A nanobody against a peptidylprolyl isomerase, round by round

The starting design is a 118-residue nanobody that sits with all three CDRs against a loop-rich face of a peptidylprolyl isomerase. All structures and binding outcomes here come from computation, not measurement.

Target sequence: MSLQIEVTQKGNGDREAKAGDNVSVHYRGALASNGEKFDASHDRSKPLAFKLGAGQAIQGWDQGISGMVVGEKRKLTIPPSLGYGNQKVGPIPAGSILGTNQTVIPV

Starting nanobody: QVQLVEYGGGSVQAGGYLRLSCVASGSVSRILLMGWYRQAPGKERELVASILTSGITDYADSVKGRFTISRDNAKNTVYLQMNSLKPEDTAVYYCAATYILRVGERYWGQGTQVTVSS

Co-folded model of the target and the binder:
Amino acid sequence: MSLQIEVTQKGNGDREAKAGDNVSVHYRGALASNGEKFDASHDRSKPLAFKLGAGQAIQGWDQGISGMVVGEKRKLTIPPSLGYGNQKVGPIPAGSILGTNQTVIPV
Amino acid sequence: QVQLVEYGGGSVQAGGYLRLSCVASGSVSRILLMGWYRQAPGKERELVASILTSGITDYADSVKGRFTISRDNAKNTVYLQMNSLKPEDTAVYYCAATYILRVGERYWGQGTQVTVSS
Repeated sequence: MSLQIEVTQKGNGDREAKAGDNVSVHYRGALASNGEKFDASHDRSKPLAFKLGAGQAIQGWDQGISGMVVGEKRKLTIPPSLGYGNQKVGPIPAGSILGTNQTVIPV
Repeated sequence: QVQLVEYGGGSVQAGGYLRLSCVASGSVSRILLMGWYRQAPGKERELVASILTSGITDYADSVKGRFTISRDNAKNTVYLQMNSLKPEDTAVYYCAATYILRVGERYWGQGTQVTVSS
């Protein structure tokens, strides 16, 4: 399967996130198979900041967050090839499809 | 980069208790998974327990019911409560951290010795 991108809420303004930008996101990640949360910015008590398109996050995020405007919400369904691959990450099984919801916030 | 420092190793009698802690510093905001591995002399390093930022845990079968992993995300610290210790638990225990990155970057502490005598 390929990356699935669903815009679930329009953002504000016209400036789209692009490769090379520093972005800040609130997010929730869950296993597609059973809906179990594996990570969320709220569990860290802060948004996650990273450089888009630089491999600082999984490929599904570099691709799926590209083009977002501040306040936009997207649901991403991320195939293993754009996630963690055939690699077990603790309780995250090898070959997992990831479901993530995120919004871009002002830096 | 992430730096990991283990505390709490030592020597105990079989049936005893130890609590390990590991403090992460440096680029900690991207840590997804923290955990404990162990390596006995002549053996390969093996997973003991791991925990996601969400609190979901994974345990080796050999420690289930005896060991408990927990984490304090605000302090970037992971703990391993080791109860009902057996001589076969004797090993160097290593703290490990894995980033959220698609390449499974894993960082290791220096290790702390746990010795369980019969």

Numbering runs sequentially along each chain, not by an antibody scheme. In CDR1, S29 and I31 make backbone hydrogen bonds to target R44, and R30 hydrogen-bonds to target Q56. Binder L32 lies against target D39 and Y84, and L33 against target V89 and G90.

In CDR2, L52 rests on target F38, P91 and I92, while T53 hydrogen-bonds to target D39 and S54 to the target backbone at K37 and F38. Binder I56 spans target E36 and P91, and D58 forms a salt bridge with target K88. Framework N73 bonds to the backbone of target D43. In CDR3, I100 makes a backbone hydrogen bond to target Y84, and L101 covers target G55, Q56 and A57.

Round 1 brings S29D+I100L, and predicted binding improves over the starting design. D29 keeps the backbone bond to target R44 and adds a salt bridge to target K46, while L100 bonds to target Y84 just as isoleucine does. The new charge pair is a plausible explanation, although neither substitution is tested alone. Both carry forward, making this variant the current lead.

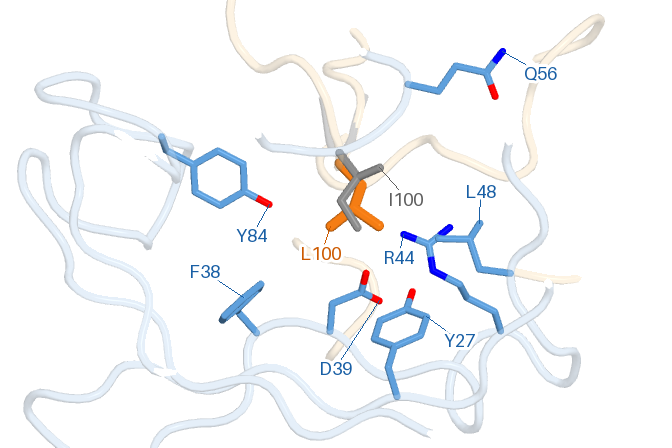
I100L near target Y27, F38, Q56 and Y84, with the old side chain gray, the new one orange and target residues blue. Here and below, any dashes link polar atoms that lie close in one sampled model; the description keeps to bonds found in a majority of the models.

In round 2, swapping in I56L is predicted to make a stronger binder. Leucine lies against the same target residues as isoleucine, E36 and P91. Moving the branch one carbon outward may ease the fit, but the contacts themselves do not explain the gain. L56 joins the current lead.

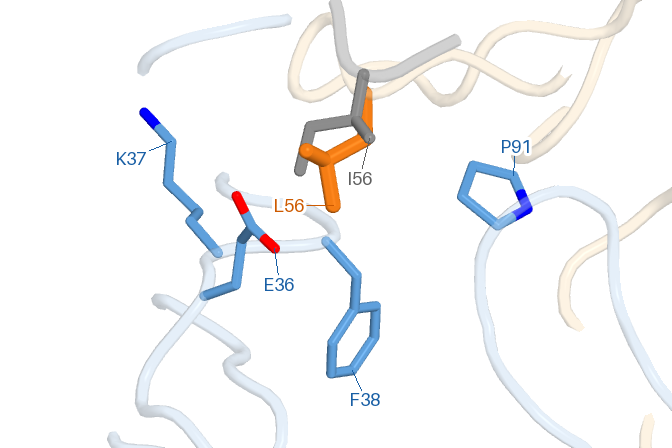
I56L beside target E36, K37, F38 and P91.

Round 3 tries R30W, whose computed effect on binding is neutral. In the current lead, R30 only grazes target R44, L48, A49, F50 and Q56. Tryptophan settles onto L48 and A49, a reasonable home for a nonpolar ring, yet that contact brings no evident advantage. Arginine stays.

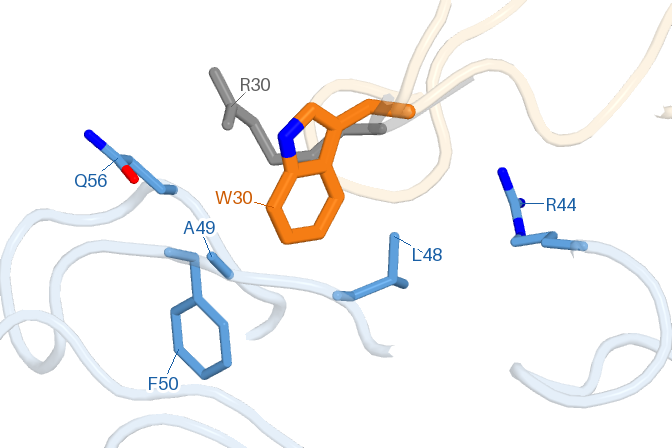
R30W with target R44, L48, A49, F50 and Q56.

In the round 4 model, R30D+L33K appears to leave the nanobody far worse at binding. The loose contacts of R30 and the packing of L33 on target V89 and G90 give way to a complex that cannot be placed reliably. Putting a charged lysine against that nonpolar stretch could be costly, though the aspartate may contribute too. Neither is kept.

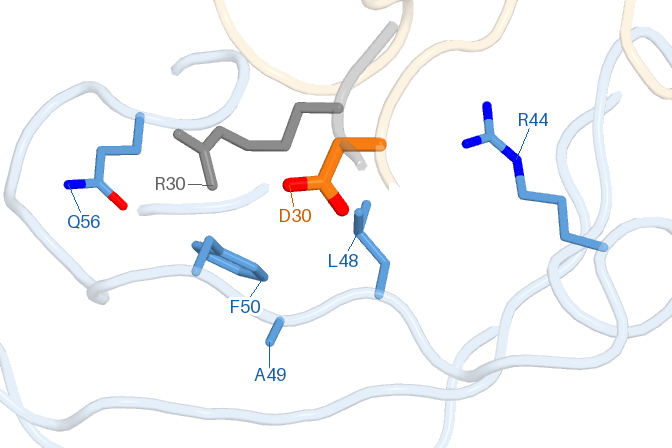
R30D shown with target R44, L48, A49, F50 and Q56.

For round 5's L52V+L56R variant, we'd expect much weaker binding than the current lead's. V52 still meets target F38 and P91 but no longer reaches I92. R56 keeps its contacts with target E36 and P91 and adds a salt bridge to E36, while binder S54 gains a backbone-to-backbone bond with target F38. These polar gains may fail to repay the lost hydrophobic packing, or arginine may itself fit poorly. The pair is dropped.

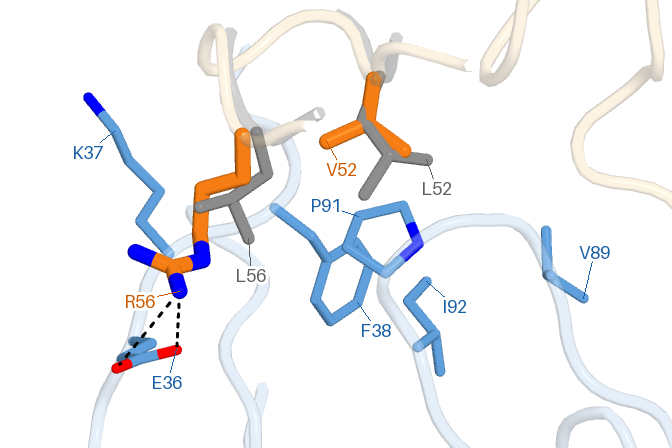
L52V+L56R among target E36, F38, P91 and I92.

Round 6 brings I31W+L32G, and predicted binding deteriorates sharply. W31 loses the backbone bond to target R44 and finds no stable partner, while G32 merely brushes target F38 and D39 where leucine packs against D39. The whole nanobody shifts, bringing its R30, L100 and L101 against target D43, F38 and Y27, respectively. Meanwhile, binder D29 and T53 lose their bonds to target R44 and D39, and L52 leaves target I92. Adding bulk and removing it next door probably spoils the seating of CDR1, and the current lead stands.

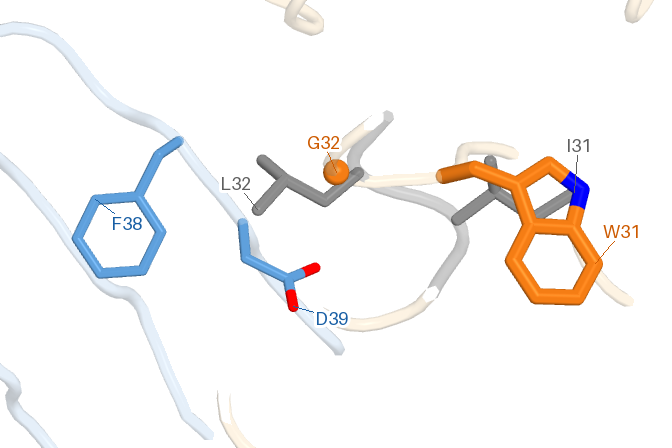
I31W+L32G near target F38 and D39, with the old binder superimposed on the new pose.

Swapping in V103L in round 7 is expected to give an equally good binder. Valine makes only glancing contact with target Q87, and leucine makes no consistent contact at all, so there seems little to gain or lose. V103 remains.

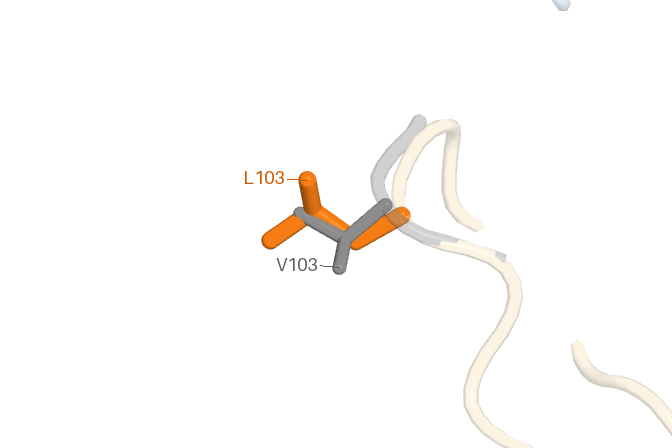
V103L, with no target residue near enough to be drawn.

Round 8 tests L32V+G104L, and the modelled effect on binding is strongly detrimental. V32 still lies against target D39, and L104 now packs against target Q87, which glycine only skims. These contacts do not account for the loss. The shorter valine might fill its space less well, or CDR3 might need glycine's backbone freedom. Both substitutions are discarded.

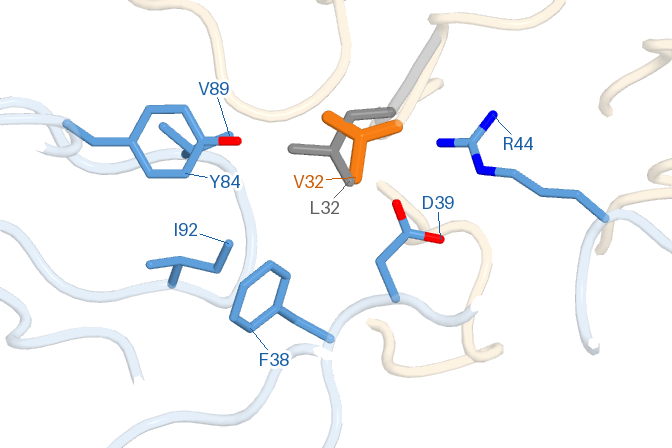
L32V with target F38, D39, R44 and Y84.

In round 9, the model suggests that L32V+G104I leaves the nanobody much worse at binding. Here V32 loses the packing on target D39, only brushing it along with F38 and R44. I104 goes beyond glycine's faint contact to press on target Y84 and Q87, and binder L100 also gains packing on Y84. Since this round and the previous one both shorten L32 and replace G104, neither separates the two effects. The current lead is unchanged.

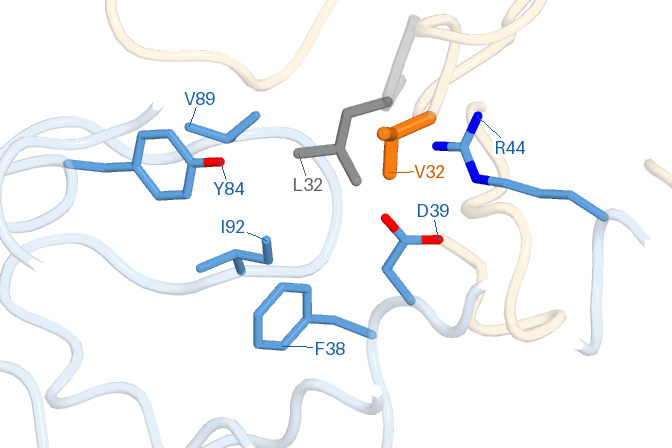
L32V amid target F38, D39, R44, Y84, V89 and I92.

For D29Y+T53Q, in round 10, we'd expect binding far weaker than the current lead's. Y29 retains the backbone bond to target R44 but gives up both the packing and the salt bridge with K46. Q53 leans on target R44 instead of hydrogen-bonding to D39, and binder N73 loses its bond to target D43. Losing these well-matched polar interactions together probably explains the result, and D29 and T53 stay.

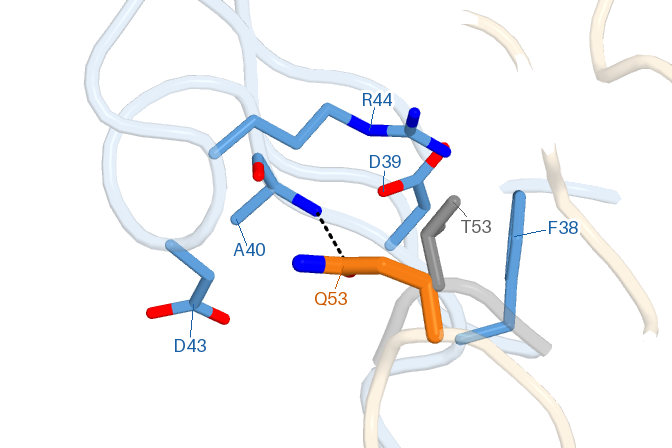
T53Q beside target F38, D39, A40, D43 and R44.

Round 11 brings R30H+S50D, and predicted binding holds steady. Histidine sits more closely than arginine against target R44, K46 and L48, while D50, like serine, hardly reaches target G90 and P91. Binder T53 gains packing on target D39 and a bond to R44, but binder D29 loses its bond to R44 and D58 comes off target G90. The gains and losses seem to cancel, and the pair is not adopted.

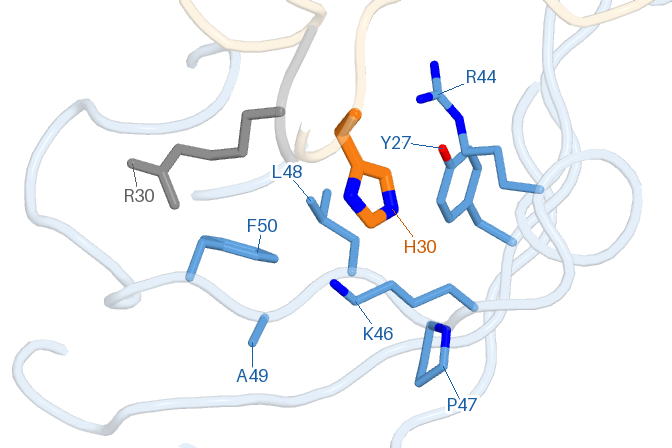
R30H near target R44, K46, L48 and F50.

In round 12, swapping in R30K is predicted to leave the binder about as good as before. Lysine keeps the positive charge and trades arginine's scattered light contacts for packing on target F50. As with tryptophan, a closer contact here is apparently not enough in itself. The current lead keeps R30.

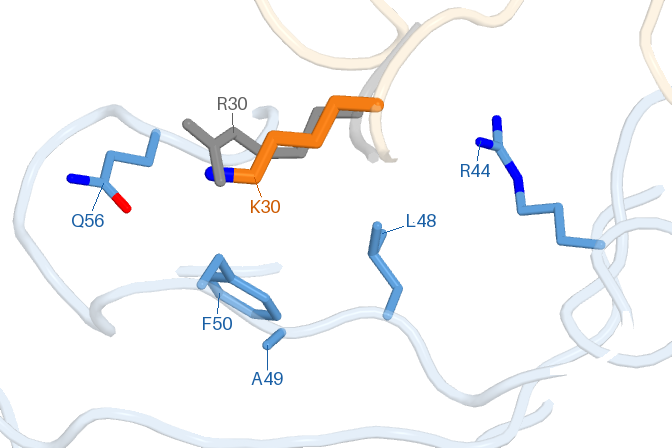
R30K alongside target R44, L48, A49, F50 and Q56.

Round 13 tries L52F+S54F, with a severely detrimental effect on computed binding. No dependable arrangement emerges, so the new contacts are unknown. In the current lead, L52 fits against target F38, P91 and I92, and S54 bonds to the target backbone at K37 and F38. Two phenyl rings would plausibly crowd this close approach while also removing the serine hydroxyl. Neither carries forward.

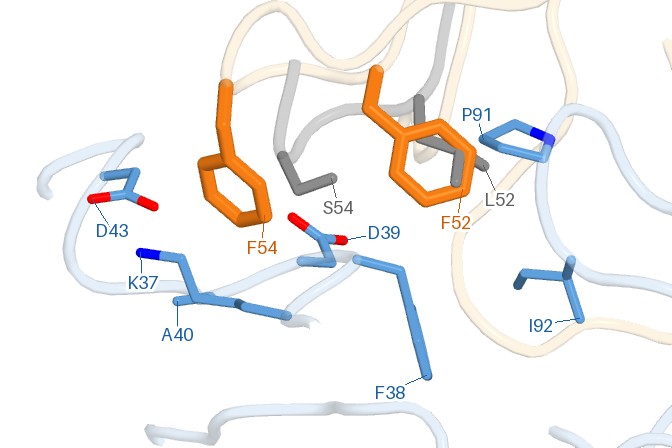
L52F+S54F shown with target K37, F38, D39, P91 and I92.

In the round 14 model, S54N appears to make the nanobody far worse at binding. Serine hydrogen-bonds to the backbone of both target K37 and F38 and packs against both, whereas asparagine keeps only the bond to K37 and the packing on F38. Neighbouring binder T53 also switches its hydrogen bond from target D39 to R44. This substitution stands alone, and it suggests that even a modestly larger polar group disturbs the local bonding geometry. Serine is retained.

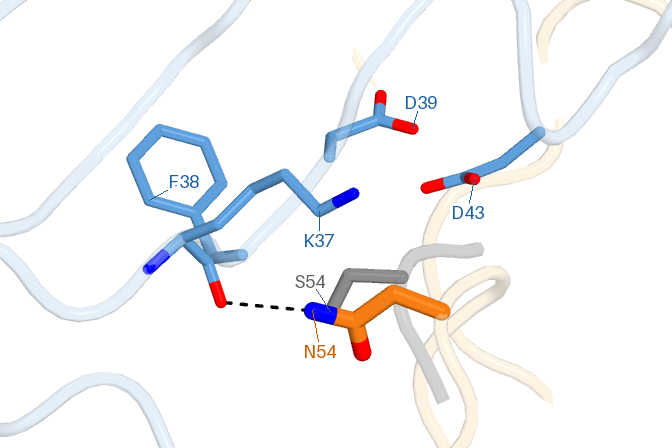
S54N next to target K37, F38, D39 and D43.

For round 15's R30F+L101A variant, we'd expect stronger binding than the current lead's. F30 packs against target L48, F50 and Q56, which arginine only grazes. A101 keeps leucine's contact with target Q56 and adds A57, which binder L100 now reaches too. A phenyl ring suits the leucine and phenylalanine it meets, and the smaller alanine may let CDR3 settle closer, but their contributions cannot be separated. Both enter the current lead.

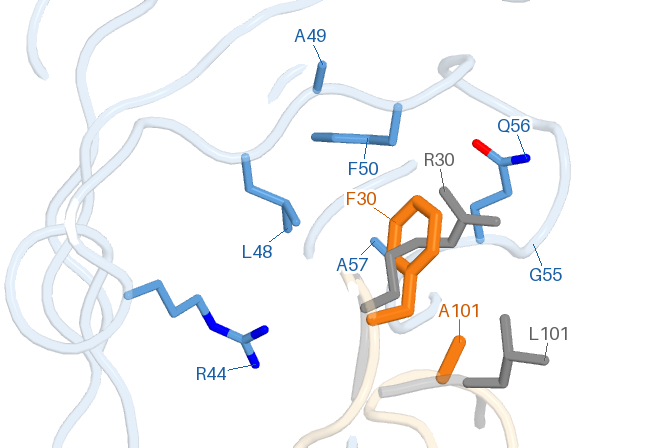
R30F+L101A with target L48, F50, G55, Q56 and A57.

Round 16 brings F30Y+L56Y, and predicted binding deteriorates. Y30 stays on target L48, but exchanges packing on F50 and Q56 for hydrogen bonds to Q56 and the A49 backbone. Binder Y56 meets target E36 and P91, as leucine does. The new bonds may not repay the lost packing and the cost of stripping water from a hydroxyl, or the larger ring at binder position 56 may be responsible. F30 and L56 remain.

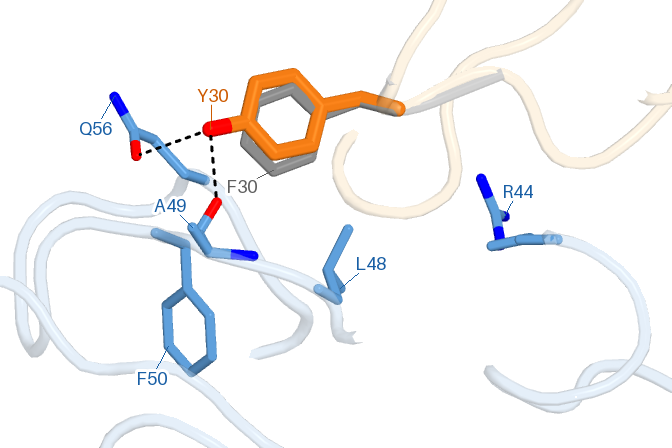
F30Y among target R44, L48, A49, F50 and Q56.

Swapping in S50F+L56Y in round 17 is expected to produce a much weaker binder. The new phenylalanine presses on target G90 and P91, which serine scarcely reaches, while Y56 keeps target P91 but loses E36. Binder T53 and S54 gain packing on target R44 and D43, but binder L32, L33 and L52 lose target Y84, G90 and I92, respectively. The added bulk seems to prop the target's loop away from those leucines. Because L56Y is never tested alone, its share is uncertain, and neither substitution is kept.

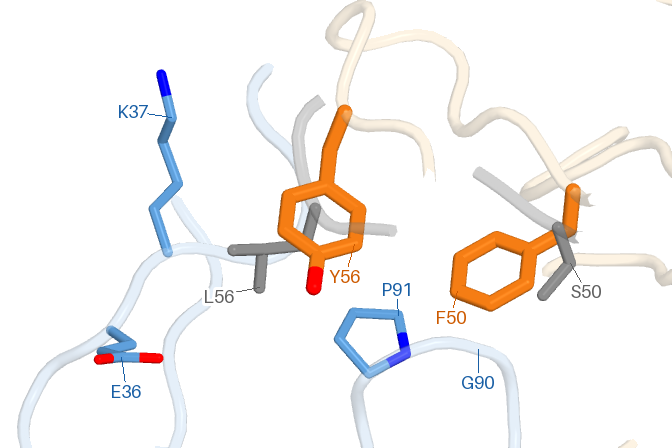
S50F+L56Y beside target E36, K37, G90 and P91.

The best design overall is the round 15 lead, carrying S29D+R30F+I56L+I100L+L101A. It is predicted to bind far better than the starting design, and its interface is modelled with confidence.

Final nanobody: QVQLVEYGGGSVQAGGYLRLSCVASGSVDFILLMGWYRQAPGKERELVASILTSGLTDYADSVKGRFTISRDNAKNTVYLQMNSLKPEDTAVYYCAATYLARVGERYWGQGTQVTVSS

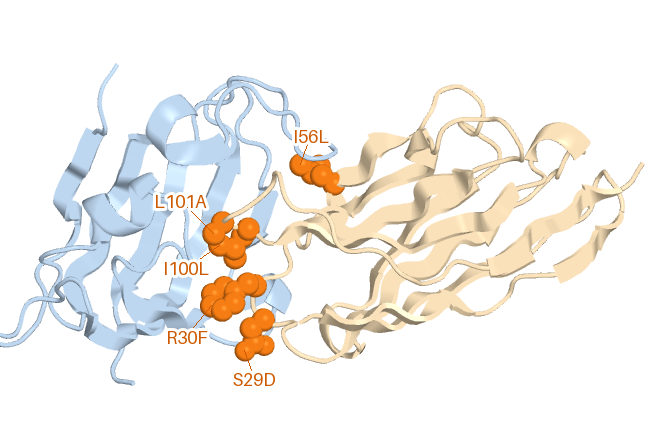
The whole final complex, with the target pale blue, the binder pale orange and side chains that differ from the start as orange spheres.

Taken together, the predictions favor a binder with medium-sized aliphatic side chains at the heart of the interface. L32 lies against target D39 and Y84, L33 against target V89 and G90, L52 against target F38, P91 and I92, and L56 against target E36 and P91. Around these, they favor short polar residues: T53 bonded to target D39 and, most clearly, S54 against the target's K37 and F38 backbone. Aspartates at binder positions 29 and 58 pair with target K46 and K88, while backbone bonds tie CDR1 to target R44 and CDR3 to target Y84 and Q87.

Binder position 30 tolerates several side chains, but the favored combination puts phenylalanine there, against target L48 and F50, together with a small alanine at 101 against target Q56 and A57. The predictions argue against enlarging S54. On the less direct evidence of paired substitutions, they also disfavor shortening L32 or L52, putting a charge at 33, replacing G104, or adding large rings at binder positions 31, 50, 52 and 56. Above all, they favor preserving the close fit of CDR1 and CDR2 over gaining an extra contact at its expense.